Designing an antibody against a Bacteroidota LuxR-type domain

The target is an HTH luxR-type domain-containing protein from Bacteroidota: MNREKDVVPSIMGIDTQDIKMIELIAEGRTYSEISEELKVKPSKVETLRKLLISKTRTRNTASLVSFAYRYGLLKV

The starting antibody Fv, numbered sequentially along each chain, is: VH: EVQLQESGPGLVQPSQSLSITCTVSGFSLTDSWIHWVRQSPGKGLEWLGVINTLSETNYNAAFISRLSISKDNSKSQVFFKMNSLQTNDTAIYFCVRLDFAEWALVYWGQGTLVTVSA VL: DVLMTQTPLSLPVSLGDQASISCRSSQTVQNRDGVSYLEWYLQKPGQSPKLLIYKASNRFSGVPDRFSGSGSGTDFTLKISRVEAADLGVYYCFQNFQDPSTFGGGTKLEIK

Computed backbone of the complex, before any changes:
């Protein structure tokens, strides 16, 4: 990953776990699958999703995924 | 074979601290969450807290002021410490491994009885 | 905290009877996909609790099919189709969705 693309996530406080969560969302994984993969308590998945939406100043999961591709957090 | 075994003091006097060691085998603490649960006549089963794969802890709010959980991955040991015991802390204390596939408390130790008596 | 209310507290049965135990939570234990993180445990005298059911309706490995869990959200039921002597003990429901995770008060399944 290009270091220039990492600046935006770092400024917004987006870490590698956050990027993994966005990747799982983009893959269409369920909340239960996300909690298992990230090893976080099931109720925390929704909290983390809302926090990511807030951090990225996006409006929903669709725009969060679009944001991630636009800024190179996920690649095509 | 997955095993957990608690080792505690048995008898504790009021206002003293409780220390319990959970020794595990058949799995790595780097891949597991370890929960602590107690069982008492007055309150039945109570969840006390958890230590995750990264040694981060989360405690039941009723116990957070006096509870500390830590671990040593290389020794396969989890440490439970609770301060300021009173007689209503008399209970069987369990360490329990969460299994991620079920997201459930699958593997329980046998428990160790702790009696708080003057 | 999520309060877990079990009924009945005591359930006397004859061997071979069907048994039904209720568990209600004060808040939802269901995620946005509709998965309820509700577990059932059996504790026999002198033993640690053993997992029977996870995610409301899934039997844990080795649990006989006479045990079934049902329900979602806040209202859950454990049924035993034909009670055997090995099934006697105390049944607990447990929510593992919200912090702190919380147990129900228990239901003692015992012989009449």
């Amino acid at each position: 990953m290009n270091r220039e693309k990492d600046v935006v996530p770092s400024i917004m406080g987006i870490d590698t776990q956050d990027i993994k969560m966005i990747e799982l969302i983009a893959e269409g994984r369920t909340y239960s699958e996300i909690s298992e993969e990230l090893k976080v308590k099931p109720s925390k998945v929704e909290t983390l999703r809302k926090l990511l939406i807030s951090k990225t100043r996006t409006r929903n999961t669709a725009s969060l995924v679009s944001f991630a591709y636009r800024y190179g957090l996920l690649k095509v | 074979e997955v095993q957990l075994q608690e080792s505690g003091p048995g008898l504790v006097q009021p206002s003293q601290s409780l220390s319990i060691t959970c020794t595990v085998s058949g799995f790595s603490l780097t891949d597991s969450w370890i929960h602590w649960v107690r069982q008492s006549p007055g309150k039945g089963l109570e969840w006390l807290g958890v230590i995750n794969t990264l040694s981060e802890t989360n405690y039941n709010a009723a116990f957070i002021s006096r509870l500390s959980i830590s671990k040593d991955n290389s020794k396969s040991q989890v440490f439970f410490k609770m301060n300021s015991l009173q007689t209503n802390d008399t209970a069987i204390y369990f360490c329990v491994r969460l299994d991620f596939a079920e997201w459930a408390l699958v593997y329980w130790g046998q428990g160790t009885l702790v009696t708080v008596s003057a | 905290d999520v309060l877990m209310t079990q009924t009945p507290l005591s359930l006397p049965v004859s061997l071979g009877d069907q048994a039904s135990i209720s568990c209600r939570s004060s808040q939802t234990v269901q995620n946005r996909d509709g998965v309820s993180y509700l577990e059932w445990y059996l504790q026999k005298p002198g033993q640690s609790p053993k997992l029977l059911i996870y995610k409301a309706s899934n039997r844990f490995s080795g649990v006989p099919d006479r045990f079934s869990g049902s329900g979602s959200g806040t209202d859950f039921t454990l049924k035993i189709s034909r009670v055997e002597a090995a099934d006697l003990g105390v049944y607990y429901c447990f929510q593992n969705f919200q912090d702190p995770s919380t147990f129900g008060g228990g239901t003692k399944l015992e012989i009449k």

All structures and effects described here come from a structural model and, though plausible, remain untested predictions.

1. Problem: Heavy Thr53, in CDR-H2, only grazes target Lys39. What does T53P do? Solution: It brings a large predicted loss, and the candidate cannot be placed reliably on the target. So faint a contact hardly explains this; proline may distort the loop.

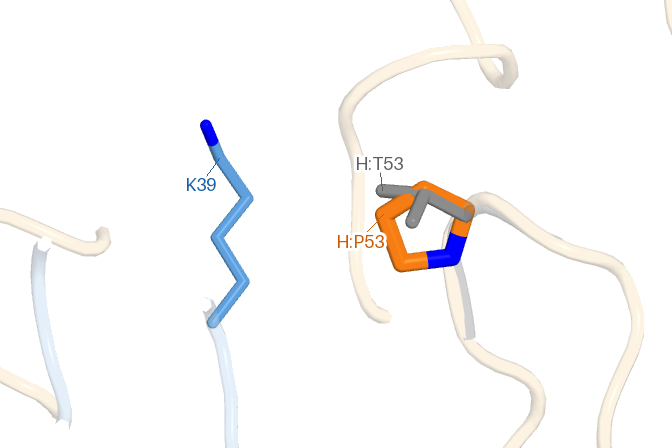
Heavy T53P overlaid on the earlier pose near target Lys39, with the old side chain gray, the new one orange and target residues blue. These views use one predicted model apiece and draw its polar contacts as dashes; some don't hold up in repeat predictions, and the text doesn't count them.

2. Problem: Heavy Phe100 rests on target Lys39. Light Arg32 touches target Tyr31 and forms a salt bridge with Glu46, close to positive Arg49. Light Tyr37 hydrogen-bonds to target Ser32 and lies against Pro42. How does heavy F100K with light R32V/Y37D fare? Solution: The candidate is a poorer predicted binder, with an uncertain pose. Lysine may repel target Lys39, but no single swap can be blamed.

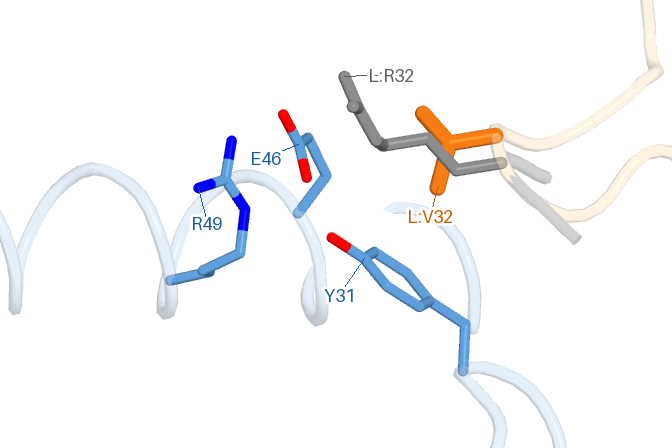
Light R32V overlaid on the earlier pose near target Tyr31, Glu46 and Arg49.

3. Problem: Light Asp99, in CDR-L3, lies against target Lys41 and forms a salt bridge with it. What follows from D99S? Solution: Binding is predicted to weaken sharply, and no dependable pose emerges. Neutral serine cannot balance the lysine's charge, which probably matters here.

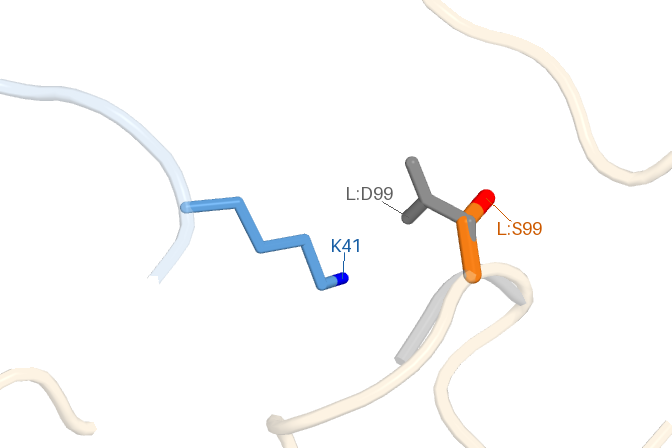
Light D99S overlaid on the earlier pose near target Lys41.

4. Problem: Light Tyr37, in CDR-L1, contacts target Ser32 and Pro42, both in helices. How does Y37I compare? Solution: It is predicted to be very damaging, leaving the placement uncertain. Isoleucine lacks both the hydroxyl and the flat ring, and likely cannot span the two sites.

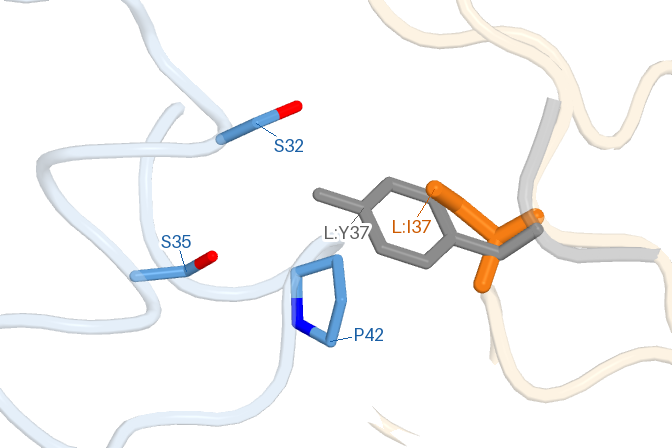
Light Y37I overlaid on the earlier pose near target Ser32, Ser35 and Pro42.

5. Problem: Light Asp33, in CDR-L1, touches target Thr30 and Tyr31 and hydrogen-bonds to the latter's backbone. What about D33Y? Solution: The swap is expected to reduce affinity, and the model settles on no clear pose. Tyrosine probably cannot reproduce the short carboxylate's backbone bond.

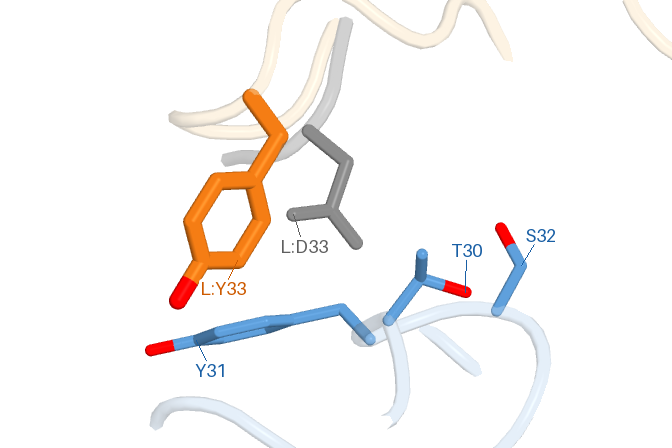
Light D33Y overlaid on the earlier pose near target Thr30, Tyr31 and Ser32.

6. Problem: Heavy Trp103, in CDR-H3, covers target Glu36, the Lys39–Val40–Lys41 loop and Pro42. What is the effect of W103Y? Solution: The result is a large predicted loss, with no trustworthy pose. One aromatic ring probably covers too little of the surface that tryptophan's two rings reach.

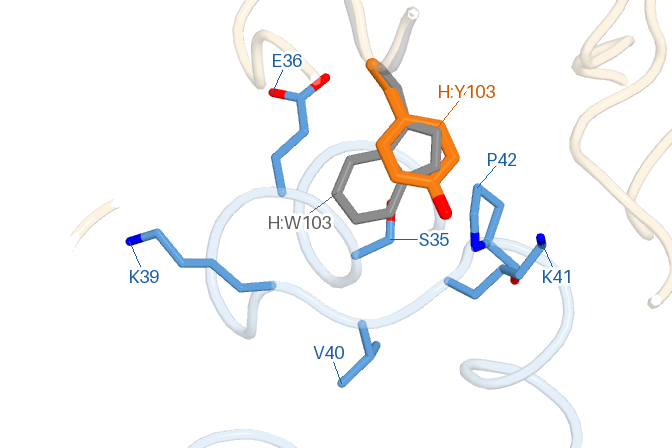
Heavy W103Y overlaid on the earlier pose near target Glu36 and Lys39 through Pro42.

7. Problem: Light Arg32, in CDR-L1, touches target Tyr31 and pairs with Glu46 near Arg49. How does R32Y fare? Solution: It is predicted to weaken binding, and its contacts are uncertain. Tyrosine gives up the salt bridge, apparently without compensating for it.

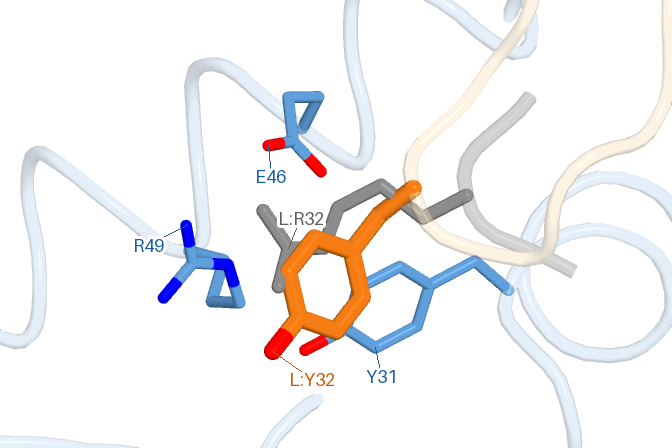
Light R32Y near target Tyr31, Glu46 and Arg49.

8. Problem: Light Ser101, in CDR-L3, hydrogen-bonds to target Lys41. What does S101A do? Solution: Affinity is expected to fall steeply, and the pose is unresolved. Alanine removes only the hydroxyl, suggesting that this group helps hold the lysine.

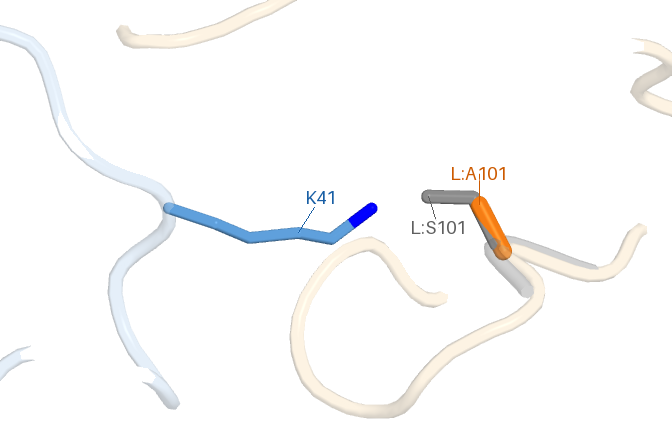
Light S101A overlaid on the earlier pose near target Lys41.

9. Problem: Light Arg32 contacts target Tyr31 and Glu46, and light Tyr37 meets target Ser32 and Pro42. Light Phe97, in CDR-L3, lies on target Pro42 and Ser43, its backbone hydrogen-bonding to Ser43. What comes of R32M/Y37V/F97A? Solution: The candidate is a much poorer predicted binder and lacks a reliable pose. Removing two rings from target Pro42 may be costly, though the swaps cannot be separated.

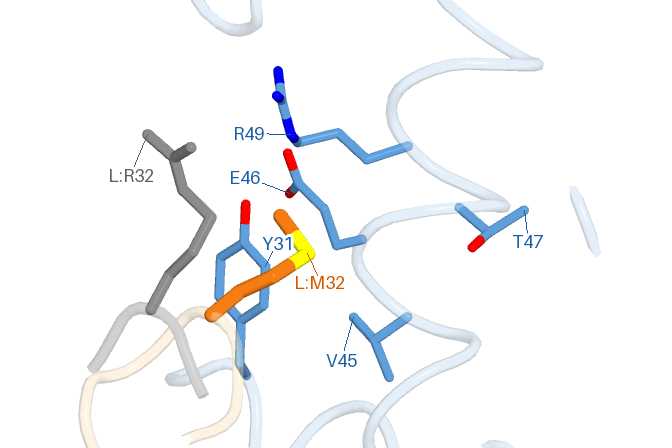
Light R32M overlaid on the earlier pose near target Tyr31, Glu46 and Arg49.

10. Problem: Light Asp33 contacts target Thr30 and bonds to the backbone of Tyr31. How does D33V compare? Solution: It is predicted to be highly damaging, with no firm placement. Valine's side chain cannot hydrogen-bond; together with D33Y, this suggests a need for a short polar acceptor.

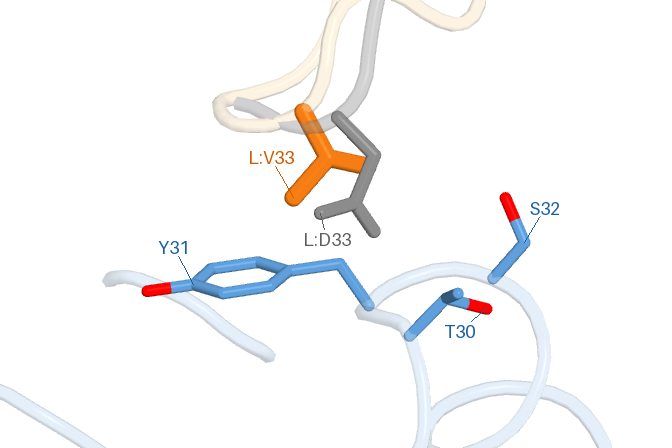
Light D33V overlaid on the earlier pose near target Thr30, Tyr31 and Ser32.

11. Problem: Light Arg32 sits against target Tyr31 and Glu46, with Arg49 nearby. What follows from R32P? Solution: The swap is expected to enhance affinity and is carried forward. Proline still touches Tyr31 and Glu46, without the salt bridge. Light Asn31 trades its bond to target Ser32 for contact with Tyr31, while heavy Trp33 leaves target Lys39 and light Asp33 leaves target Thr30. Relieving repulsion from Arg49 may help, but tyrosine removed the charge too, so proline's compactness or rigidity probably matters.

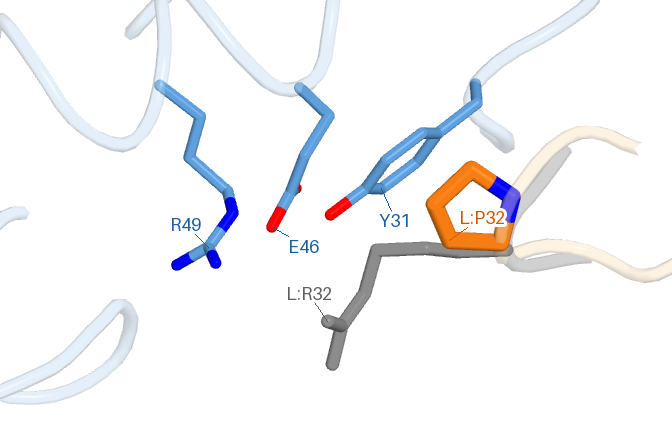
Light R32P near target Tyr31, Glu46 and Arg49.

12. Problem: In the best design so far, heavy Ala101 in CDR-H3 just brushes target Glu36. What about A101S? Solution: It gives a large predicted loss and an uncertain pose. The marginal contact does not account for this.

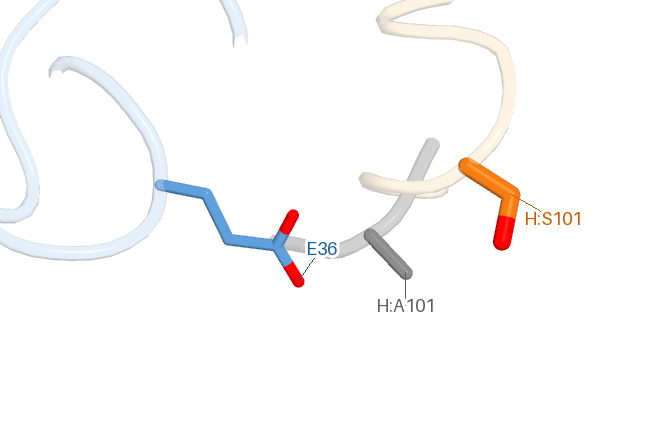
Heavy A101S near target Glu36.

13. Problem: Light Val35, in CDR-L1, makes only glancing contact with target Ser32. How does V35L fare? Solution: Binding is predicted to weaken. Leucine also just skims Ser32, and target Lys39 gains contact with heavy Trp33 while losing heavy Trp103. The extra bulk may shift the fit without adding useful surface.

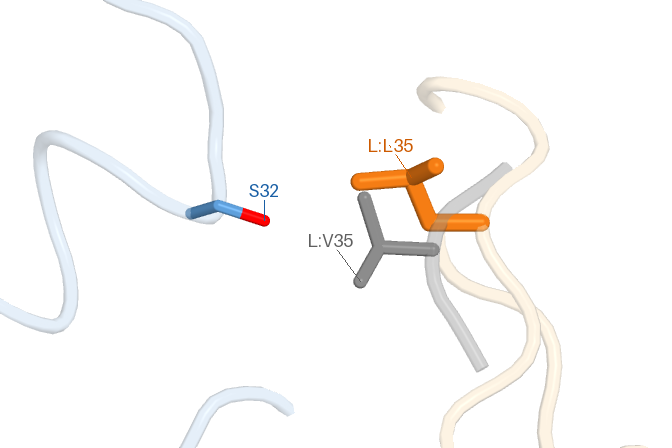
Light V35L near target Ser32.

14. Problem: Light Phe97 rests on target Pro42 and Ser43, with a backbone bond to Ser43. What does F97Y do? Solution: It is predicted to be advantageous and joins R32P in the best design so far. Tyrosine keeps those contacts, and light Asn31 returns from target Tyr31 to its bond with Ser32. The retained ring likely preserves the fit, but the added hydroxyl shows no new bond to explain the gain.

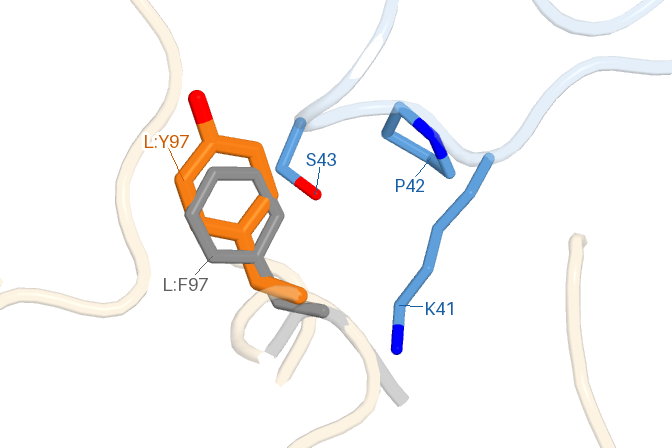
Light F97Y near target Lys41, Pro42 and Ser43.

15. Problem: Light Asn31 hydrogen-bonds to target Ser32, light Pro32 touches target Tyr31 and Glu46, and the backbone of light Gln98 bonds to target Lys41. What comes of N31D/P32R/Q98H? Solution: The candidate is predicted to weaken binding greatly. Light Asp31 lies on target Tyr31, light Arg32 presses against target Arg49 without a salt bridge to Glu46, and light His98 only grazes target Lys41 and Ser43. The heavy chain shifts too: Phe100 and Trp103 leave target Lys39, and Leu54 meets it. Charge repulsion and the lost backbone bond are plausible causes, neither tested alone here.

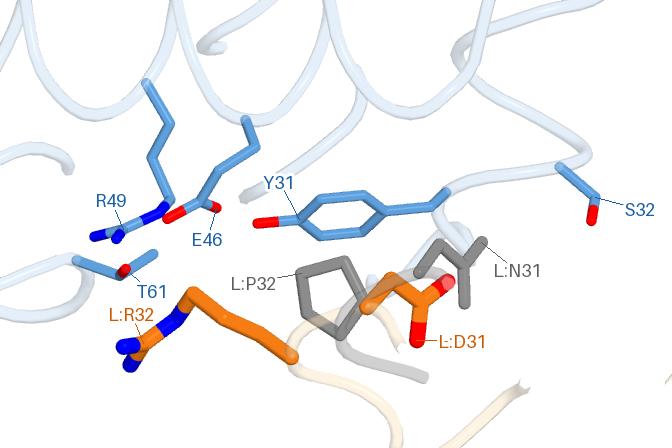
Light P32R/N31D near target Tyr31, Ser32, Glu46 and Arg49.

16. Problem: Heavy Ala101 brushes target Glu36, light Asn31 bonds to target Ser32, and light Leu38 in CDR-L1 has no consistent target contact. How does heavy A101S with light N31D/L38V fare? Solution: The candidate is a better predicted binder, and all three swaps are kept. Heavy Ser101 still skims target Glu36, light Asp31 grazes target Tyr31 and Ser32, and light Val38 stays clear of the target. Light Tyr37 loses its bond to target Ser32, and heavy Trp103 leaves target Lys39. These contacts do not explain the gain, and no one swap earns the credit. A101S alone was a large predicted loss in an earlier design, so context appears to matter.

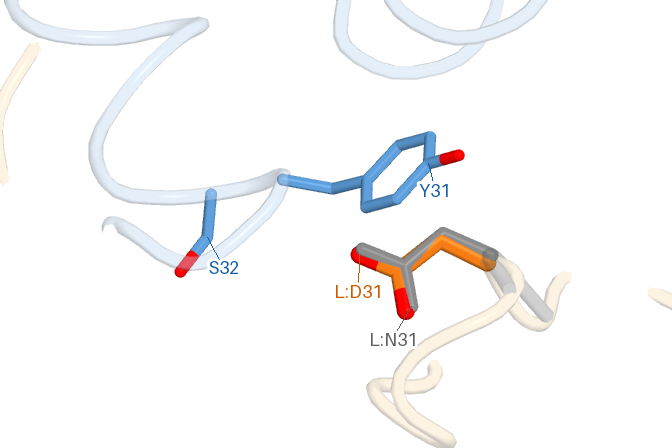
Light N31D near target Tyr31 and Ser32.

17. Problem: Heavy Phe100, in CDR-H3, lies against target Lys39. What is the effect of F100L? Solution: It is expected to reduce affinity. Leucine still touches Lys39, but an aromatic face may suit the lysine's long, positively charged side chain better.

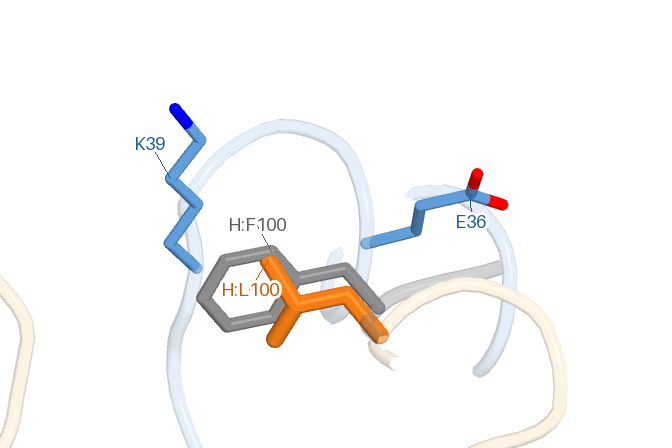
Heavy F100L near target Glu36 and Lys39.

The best design overall is candidate 16, carrying heavy A101S and light N31D/R32P/L38V/F97Y. It shows a large predicted gain over the start, with a moderately confident modelled interface.

Its sequence is: VH: EVQLQESGPGLVQPSQSLSITCTVSGFSLTDSWIHWVRQSPGKGLEWLGVINTLSETNYNAAFISRLSISKDNSKSQVFFKMNSLQTNDTAIYFCVRLDFSEWALVYWGQGTLVTVSA VL: DVLMTQTPLSLPVSLGDQASISCRSSQTVQDPDGVSYVEWYLQKPGQSPKLLIYKASNRFSGVPDRFSGSGSGTDFTLKISRVEAADLGVYYCFQNYQDPSTFGGGTKLEIK

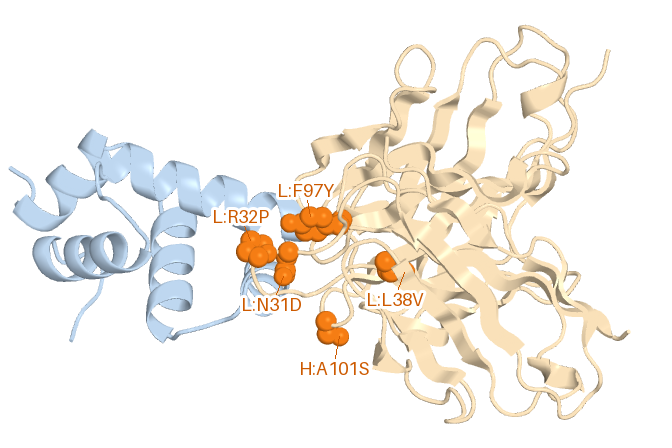
The final complex, with the target pale blue, the binder pale orange and side chains that differ from the start as orange spheres.

For this target, the predictions favor aromatic side chains along the stretch from Lys39 to Ser43. Heavy Phe100 meets target Lys39, heavy Trp33 meets target Val40, and heavy Trp103 covers target Val40 through Pro42. Light Tyr37 and Tyr97 both rest on target Pro42.

They also favor polar partners for target Lys41: an acid at light 99, the backbone bond from light 98, and serine at light 101, although that serine's bond is not seen in the final model. Near target Tyr31, they favor aspartate at light 33 for the backbone bond and proline at light 32 over arginine or tyrosine.

The predictions argue against shrinking the aromatic contacts, removing these polar groups, placing positive charge near target Arg49, putting proline at heavy 53 or enlarging light Val35. Even positions that scarcely touch the target can matter, so each swap is best judged alongside the others it accompanies.